The starting design is a 91-residue minibinder with four helices, set against a largely helical metal-binding protein from Archaeoglobi. None of these binders has been made or assayed, so all structures and binding effects are predictions.

Target: MQKEEVVVLHLVLFHVKRILEEAGIANGHFRAYENLGISPVNINRSKSDHKKAVLLLCKGIAEVFRTNQAKLLQNPRIKESIEMAKIIAH

Starting binder: MKKSKAEILKELSDNLYKSYEKAEKEEGDSDSVALIFLANIKRPIAKFLGNEKLVKLISKAIDAVRGNPKSLKEVLKALKKAVKAAKKKKK

Computed backbone of the complex, before any changes:
Amino acid sequence: MQKEEVVVLHLVLFHVKRILEEAGIANGHFRAYENLGISPVNINRSKSDHKKAVLLLCKGIAEVFRTNQAKLLQNPRIKESIEMAKIIAH
Amino acid sequence: MKKSKAEILKELSDNLYKSYEKAEKEEGDSDSVALIFLANIKRPIAKFLGNEKLVKLISKAIDAVRGNPKSLKEVLKALKKAVKAAKKKKK
């Protein structure tokens, strides 16, 4: 995968992180990513650095969904997500 | 037999975590696993956060990375706008 493609992945995952923070459910799960100190728009950082950032963002996002299930079940839109989960599981 | 809402949400959440674990353990294929991870989060973002525009943006990013270098520039521009707009939301 080219560096520009990894940067696209980093940028979209960063945007997901920002949305989860705005929703109030990030809960410190992105601390490891933040400690890395890599901005998705920092084109001077290596492809390897951006790959590390991508993995840490994935970790944080997965932790958010794993630890906020009660809040997510209270969301009126959970019904539609449950139907999508059946599709993904297969 | 039908699974409960909580069981379905737990399965989705476990699948996301498994996707991360696979990316962490895969020495030569972590980029492909990251793409699969992005595909798996589209629906939860749409449904739990109500952000269909983010879901469409994720889909465009996946498509750009998989196949079309020219659209990569356009996707980067759109992603930067979306990050900016999210920062300008009051909160």

The binder's helix 1 lies along the target from Cys58 to Leu73. Helix 2 reaches across target Leu9, Leu13, Val16 and Phe65, while helices 3 and 4 cover the target's N-terminal helix around Val8 and Val12. Each mutant is compared with the baseline, the best design up to that point. Residues belong to the binder unless marked as the target's.

## Val65→Tyr

Val65, in helix 3, rests against target Met1, Glu5, Val8 and Leu9. The mutant ranks about level with the baseline and is not kept. The binder shifts, and tyrosine retains these neighbours except target Val8, so the ring seems to fit without a net benefit.

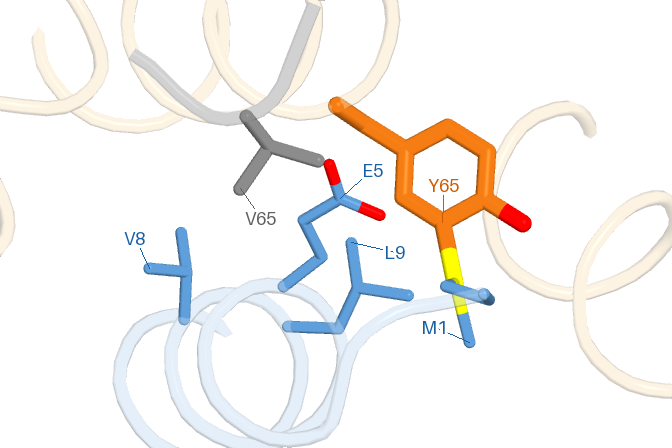
Val65→Tyr, with the old side chain gray, the new one orange, and target Met1, Glu5, Val8 and Leu9 blue. Throughout, dashed lines are the polar contacts of just the one model drawn; the discussion ignores those that don't recur across predictions.

## Tyr20→Ile

In helix 1, Tyr20 lies on target Cys58 and Lys59. The prediction hardly changes, and tyrosine stays. Isoleucine covers the same residues, suggesting that a ring is not essential here. Glu24 gains a salt bridge to target Lys59, while Ser13 loses its hold on target Phe65.

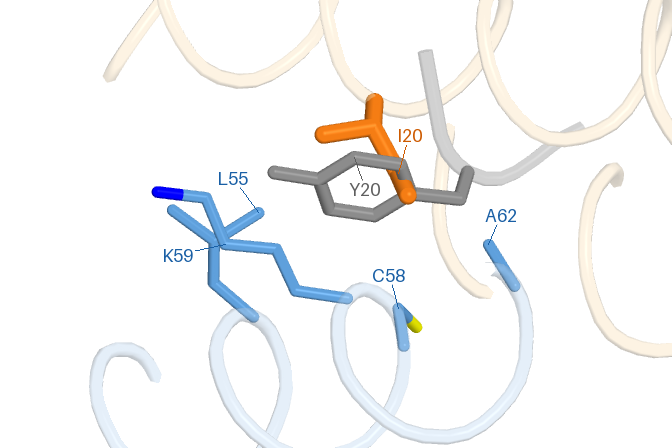
Tyr20→Ile beside target Leu55, Cys58, Lys59 and Ala62.

## Leu9→Arg

Leu9 of helix 1 nestles among target Gln69, Leu72 and Leu73. This mutant ranks lower and is dropped. It yields no reliable model of the complex, plausibly because a charged group is costly to bury against leucines.

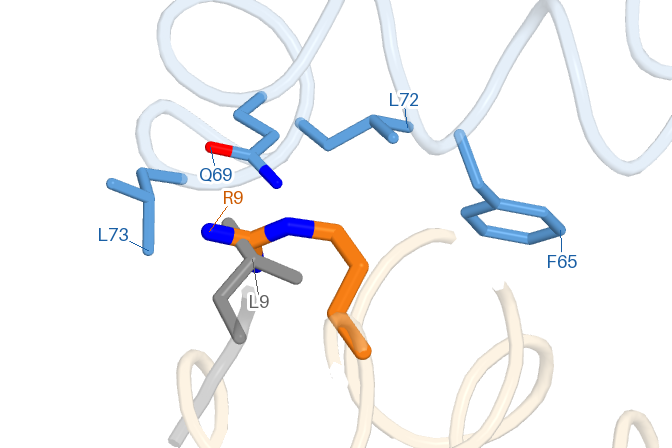
Leu9→Arg with target Phe65, Gln69, Leu72 and Leu73.

## Ser13→Lys + Phe37→Leu + Ala82→Ser

Ser13 in helix 1 hydrogen-bonds to target Gln69 and the backbone of target Phe65. Phe37 in helix 2 sits among target Leu13, Cys58, Ile61 and Ala62, and Ala82 in helix 4 grazes target His15. The combination comes out far behind in the prediction and is discarded. Its placement is uncertain. Lysine may crowd the serine's site and leucine may underfill the ring's, but the effects cannot be separated.

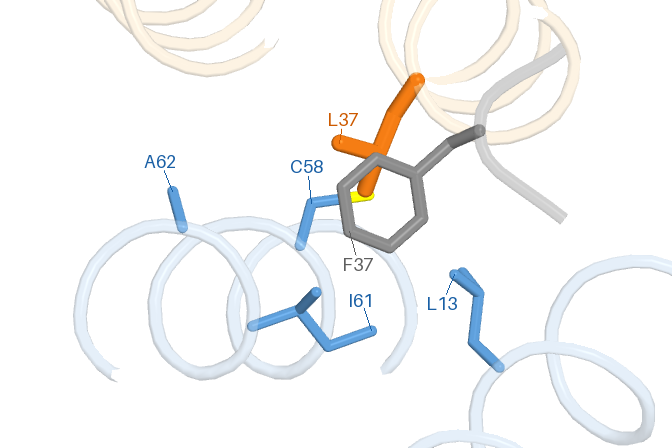
Phe37→Leu among target Leu13, Cys58, Ile61 and Ala62.

## Tyr17→Trp + Lys47→Val

Tyr17 in helix 1 covers target Ala62, Glu63 and Arg66, whereas Lys47 in helix 2 has no lasting partner on the target. The mutant is expected to be a stronger binder and becomes the baseline. Tryptophan spreads a larger ring over the same residues, valine meets target Ser81 and Ala85, and the backbone of Ala86 hydrogen-bonds to target Arg18. Added nonpolar contact from either replacement could be responsible.

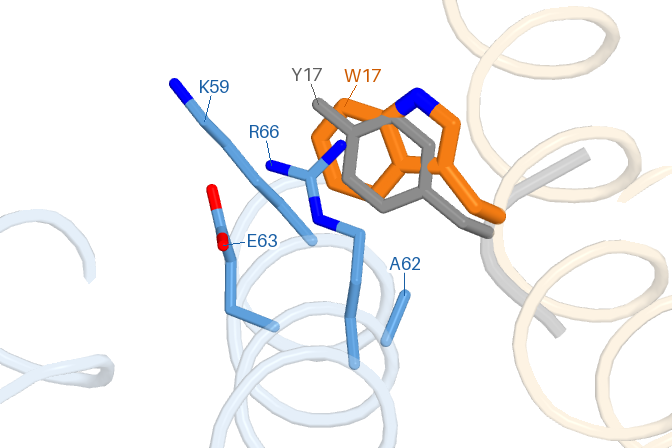
Tyr17→Trp beside target Lys59, Ala62, Glu63 and Arg66.

## Pro44→Gly

Pro44, within helix 2, presses on target Phe65. Glycine ranks higher and is carried forward. It only brushes that ring, but the binder shifts so that Leu12 reaches it. Ser13 exchanges its hydrogen bond to the target backbone for one to target Gln69, and Asp31 leaves target Met1 and Lys51 to sit near the like-charged target Glu5. Removing proline may relax the helix and let its neighbours settle.

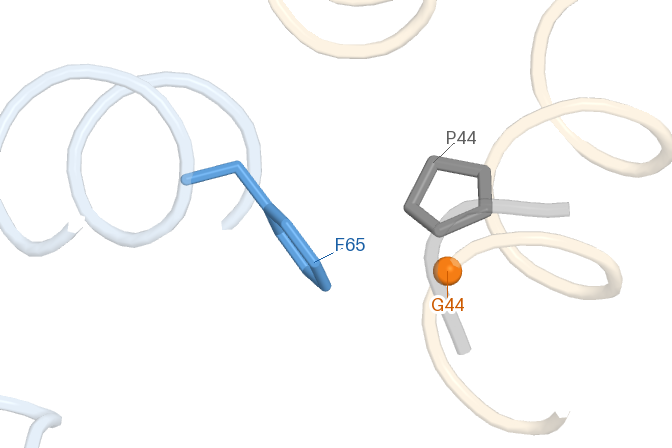
Pro44→Gly next to target Phe65.

## Glu26→Arg + Leu49→Pro + Leu72→Trp

Glu26, in a loop, forms a salt bridge with target Lys51. Leu49, in another loop, skims target residues including Leu20 and Leu72, and the binder's own Leu72, in helix 4, lightly touches target Glu4 and Val8. The mutant ranks far worse and is set aside. No dependable arrangement emerges; charge repulsion, a proline-distorted loop and tryptophan's bulk are all possible causes.

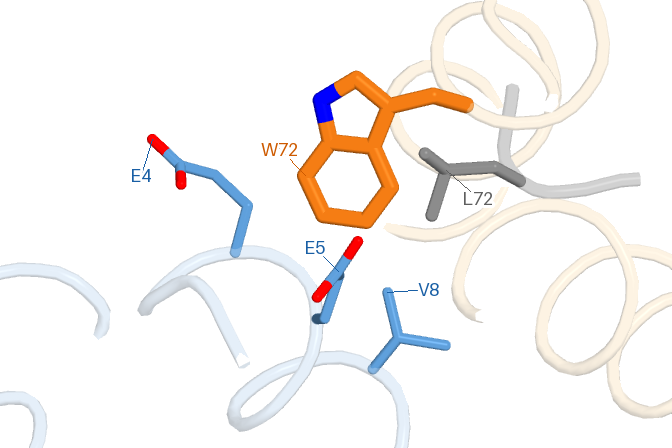
Leu72→Trp with target Glu4, Glu5 and Val8.

## Ala23→Pro + Glu26→Asn + Leu54→Met

Ala23 in helix 1 just reaches target Leu55, Glu26 pairs with target Lys51, and Leu54 in helix 3 lies on target His15, Val16 and Ile19. By the score this mutant is far inferior, so the baseline stands. Methionine keeps leucine's partners and adds target Val12, but positions 23 and 26 disengage. The lost salt bridge and a proline within a helix are both plausible costs.

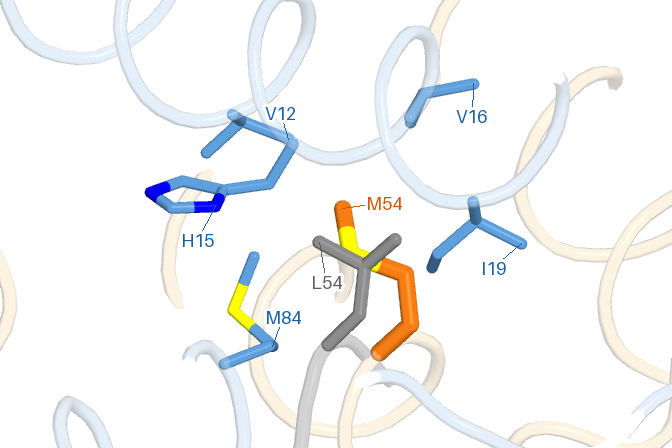
Leu54→Met beside target Val12, His15, Val16 and Ile19.

## Leu9→Ile + Phe37→Met

Leu9 contacts target Gln69, Leu72 and Leu73, while Phe37 spans target Leu13, Cys58 and Ile61. The pair ranks far lower and is not adopted. Isoleucine keeps the same neighbours, but methionine holds only target Cys58, and Leu12, Ser13 and Ile41 all come off target Phe65. Losing the ring may loosen this region, though isoleucine's branched shape could also contribute.

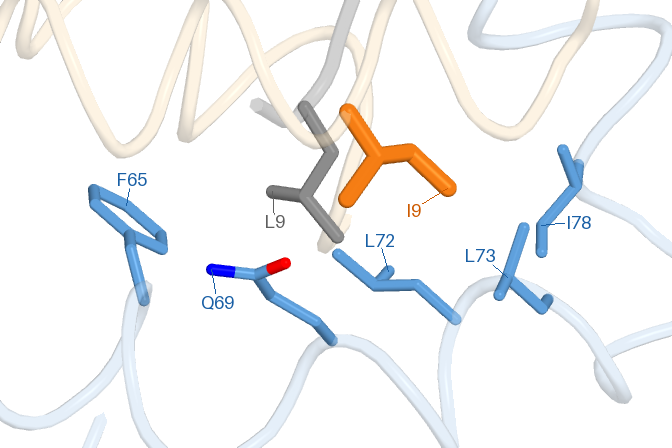
Leu9→Ile among target Phe65, Gln69, Leu72 and Leu73.

## Leu76→Lys

Leu76 in helix 4 leans on target Val8. The prediction is essentially a tie, and leucine remains. Lysine forms a salt bridge with target Glu4 instead, apparently an even trade for the nonpolar contact.

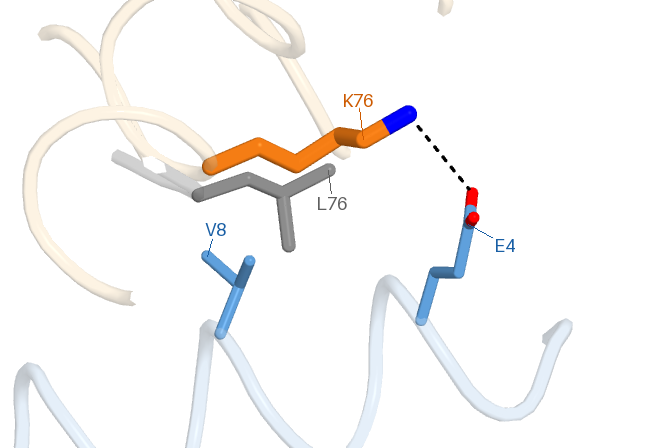
Leu76→Lys with target Glu4 and Val8.

## Leu12→Phe

Leu12 of helix 1 sits against target Phe65. The mutant is expected to be a much weaker binder and is rejected. Phenylalanine keeps that contact and adds target Ile88, but Ile41 loses target Val16 and Phe48 loses target Leu72. The larger ring may unsettle helix 2, although other contacts form and the size of the drop is not well explained.

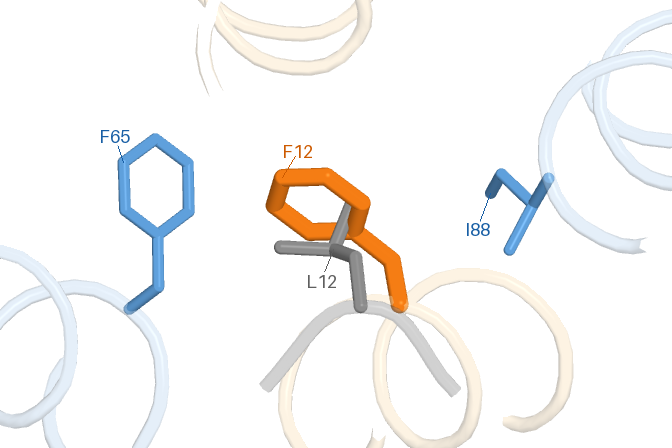
Leu12→Phe beside target Phe65 and Ile88.

## Phe48→Thr + Gly50→Asp + Ile58→Trp

Phe48, ending helix 2, rests on target Leu72 and hydrogen-bonds through its backbone to target Asn75. Loop residue Gly50 brushes target Arg77, and Ile58 in helix 3 meets target Val12. These replacements come out far behind in the prediction and are dropped. The binder cannot be placed with confidence, perhaps because threonine removes packing or tryptophan overfills its site.

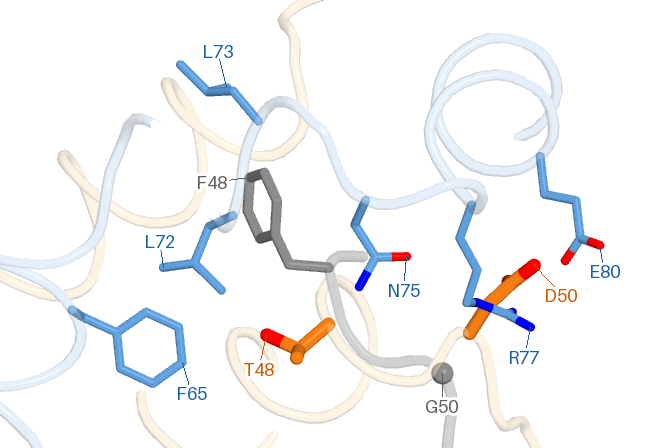
Phe48→Thr + Gly50→Asp, laid onto the earlier design's pose, near target Leu72, Asn75 and Arg77.

## Ala61→Val

Ala61 in helix 3 touches target Val12. Valine ranks better and joins the baseline. It meets the same residue and probably fills the space more fully. Farther away, Lys5 reaches target Ile82, Ser13 regains its hydrogen bond to the backbone of target Phe65, and the Gly50 backbone bonds to target Ser81.

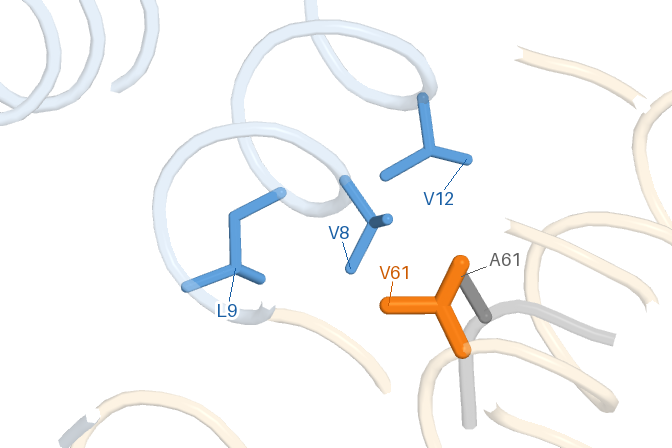
Ala61→Val with target Val8, Leu9 and Val12.

## Ser30→Glu + Asp31→Lys + Gly50→Pro

Early in helix 2, Ser30 grazes target Met1 and Asp31 lies near target Glu5; the Gly50 backbone bonds to target Ser81. The mutant is superior by the score, and all three replacements are kept. Glu30 forms a salt bridge with target Lys51 and hydrogen-bonds to the backbone of target Met1, while Lys31 pairs with target Glu5. Pro50 has no stable contact. Matching the target's charges is the likely benefit, though no replacement is tested alone.

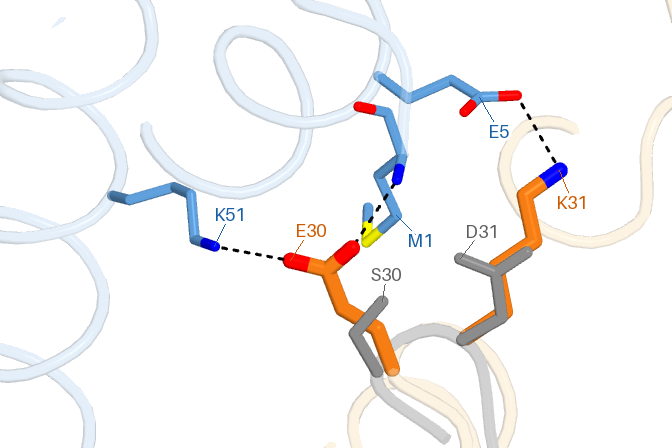
Ser30→Glu + Asp31→Lys beside target Met1, Glu5 and Lys51.

## Glu52→Lys

Glu52 in helix 3 makes no sustained contact with the target. The mutant ranks about the same, leaving the baseline unchanged. Lysine finds no partner either, which probably explains why reversing the charge matters so little.

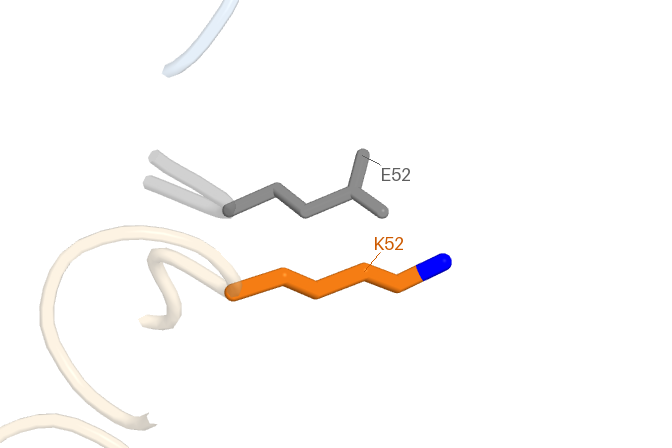
Glu52→Lys, with no target residue close enough to draw.

## Tyr20→Phe + Asn51→Asp

Tyr20 lies across target Leu55, Cys58 and Lys59, and loop residue Asn51 skims target Ile19. The pair comes out even in the prediction and is not retained. Phenylalanine keeps the same partners, suggesting that the hydroxyl adds little, and aspartate only grazes target Ile19 and Arg77.

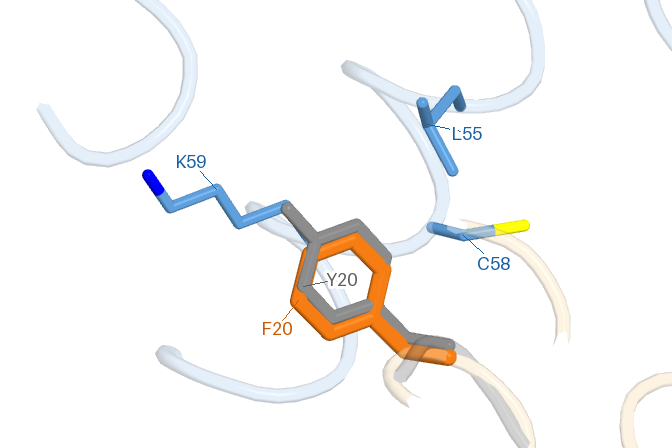
Tyr20→Phe against target Leu55, Cys58 and Lys59.

## The resulting design

The best design carries Tyr17→Trp + Ser30→Glu + Asp31→Lys + Pro44→Gly + Lys47→Val + Gly50→Pro + Ala61→Val. It ranks far higher than the start, and its interface is predicted with confidence.

Final binder: MKKSKAEILKELSDNLWKSYEKAEKEEGDEKSVALIFLANIKRGIAVFLPNEKLVKLISKVIDAVRGNPKSLKEVLKALKKAVKAAKKKKK

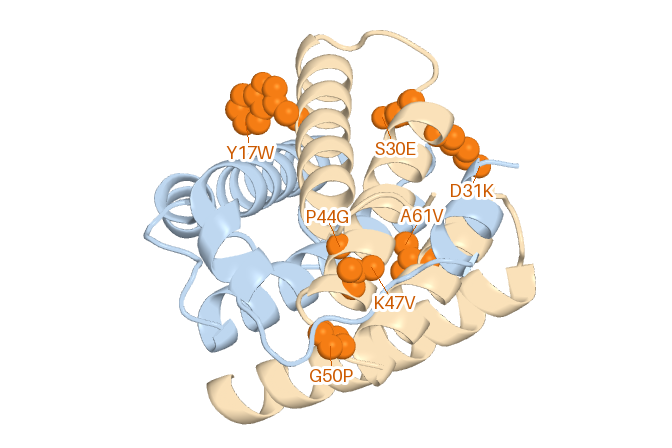
The final complex, with the target pale blue, the binder pale orange and side chains that differ from the start as orange spheres.

The predictions favor broad nonpolar coverage of this target's helices. Leu9, Leu12, Leu16 and Ile41 gather around target Phe65, with the small, polar Ser13 supplying hydrogen bonds and glycine preferred to proline at 44. Aromatic side chains cover the neighbouring surface: Trp17 over target Ala62 and Arg66, Phe37 between target Leu13 and Ile61, and Phe48 on target Leu72. Along the target's N-terminal helix, aliphatic Leu54, Ile58 and Val61 carry the packing, with valine favored over alanine at 61.

At the edge, the predictions favor complementary charges, with acidic side chains facing target Lys51 and a basic one facing target Glu5. Position 20 accepts either an aromatic ring or isoleucine, and positions 52, 65 and 76 tolerate the replacements tried. The clearest things to avoid are arginine at 9 and phenylalanine at 12. Giving up the rings at 37 or 48, or placing proline at 23 or 49 or tryptophan at 58 or 72, also looks unfavorable, although that evidence comes only from combined replacements.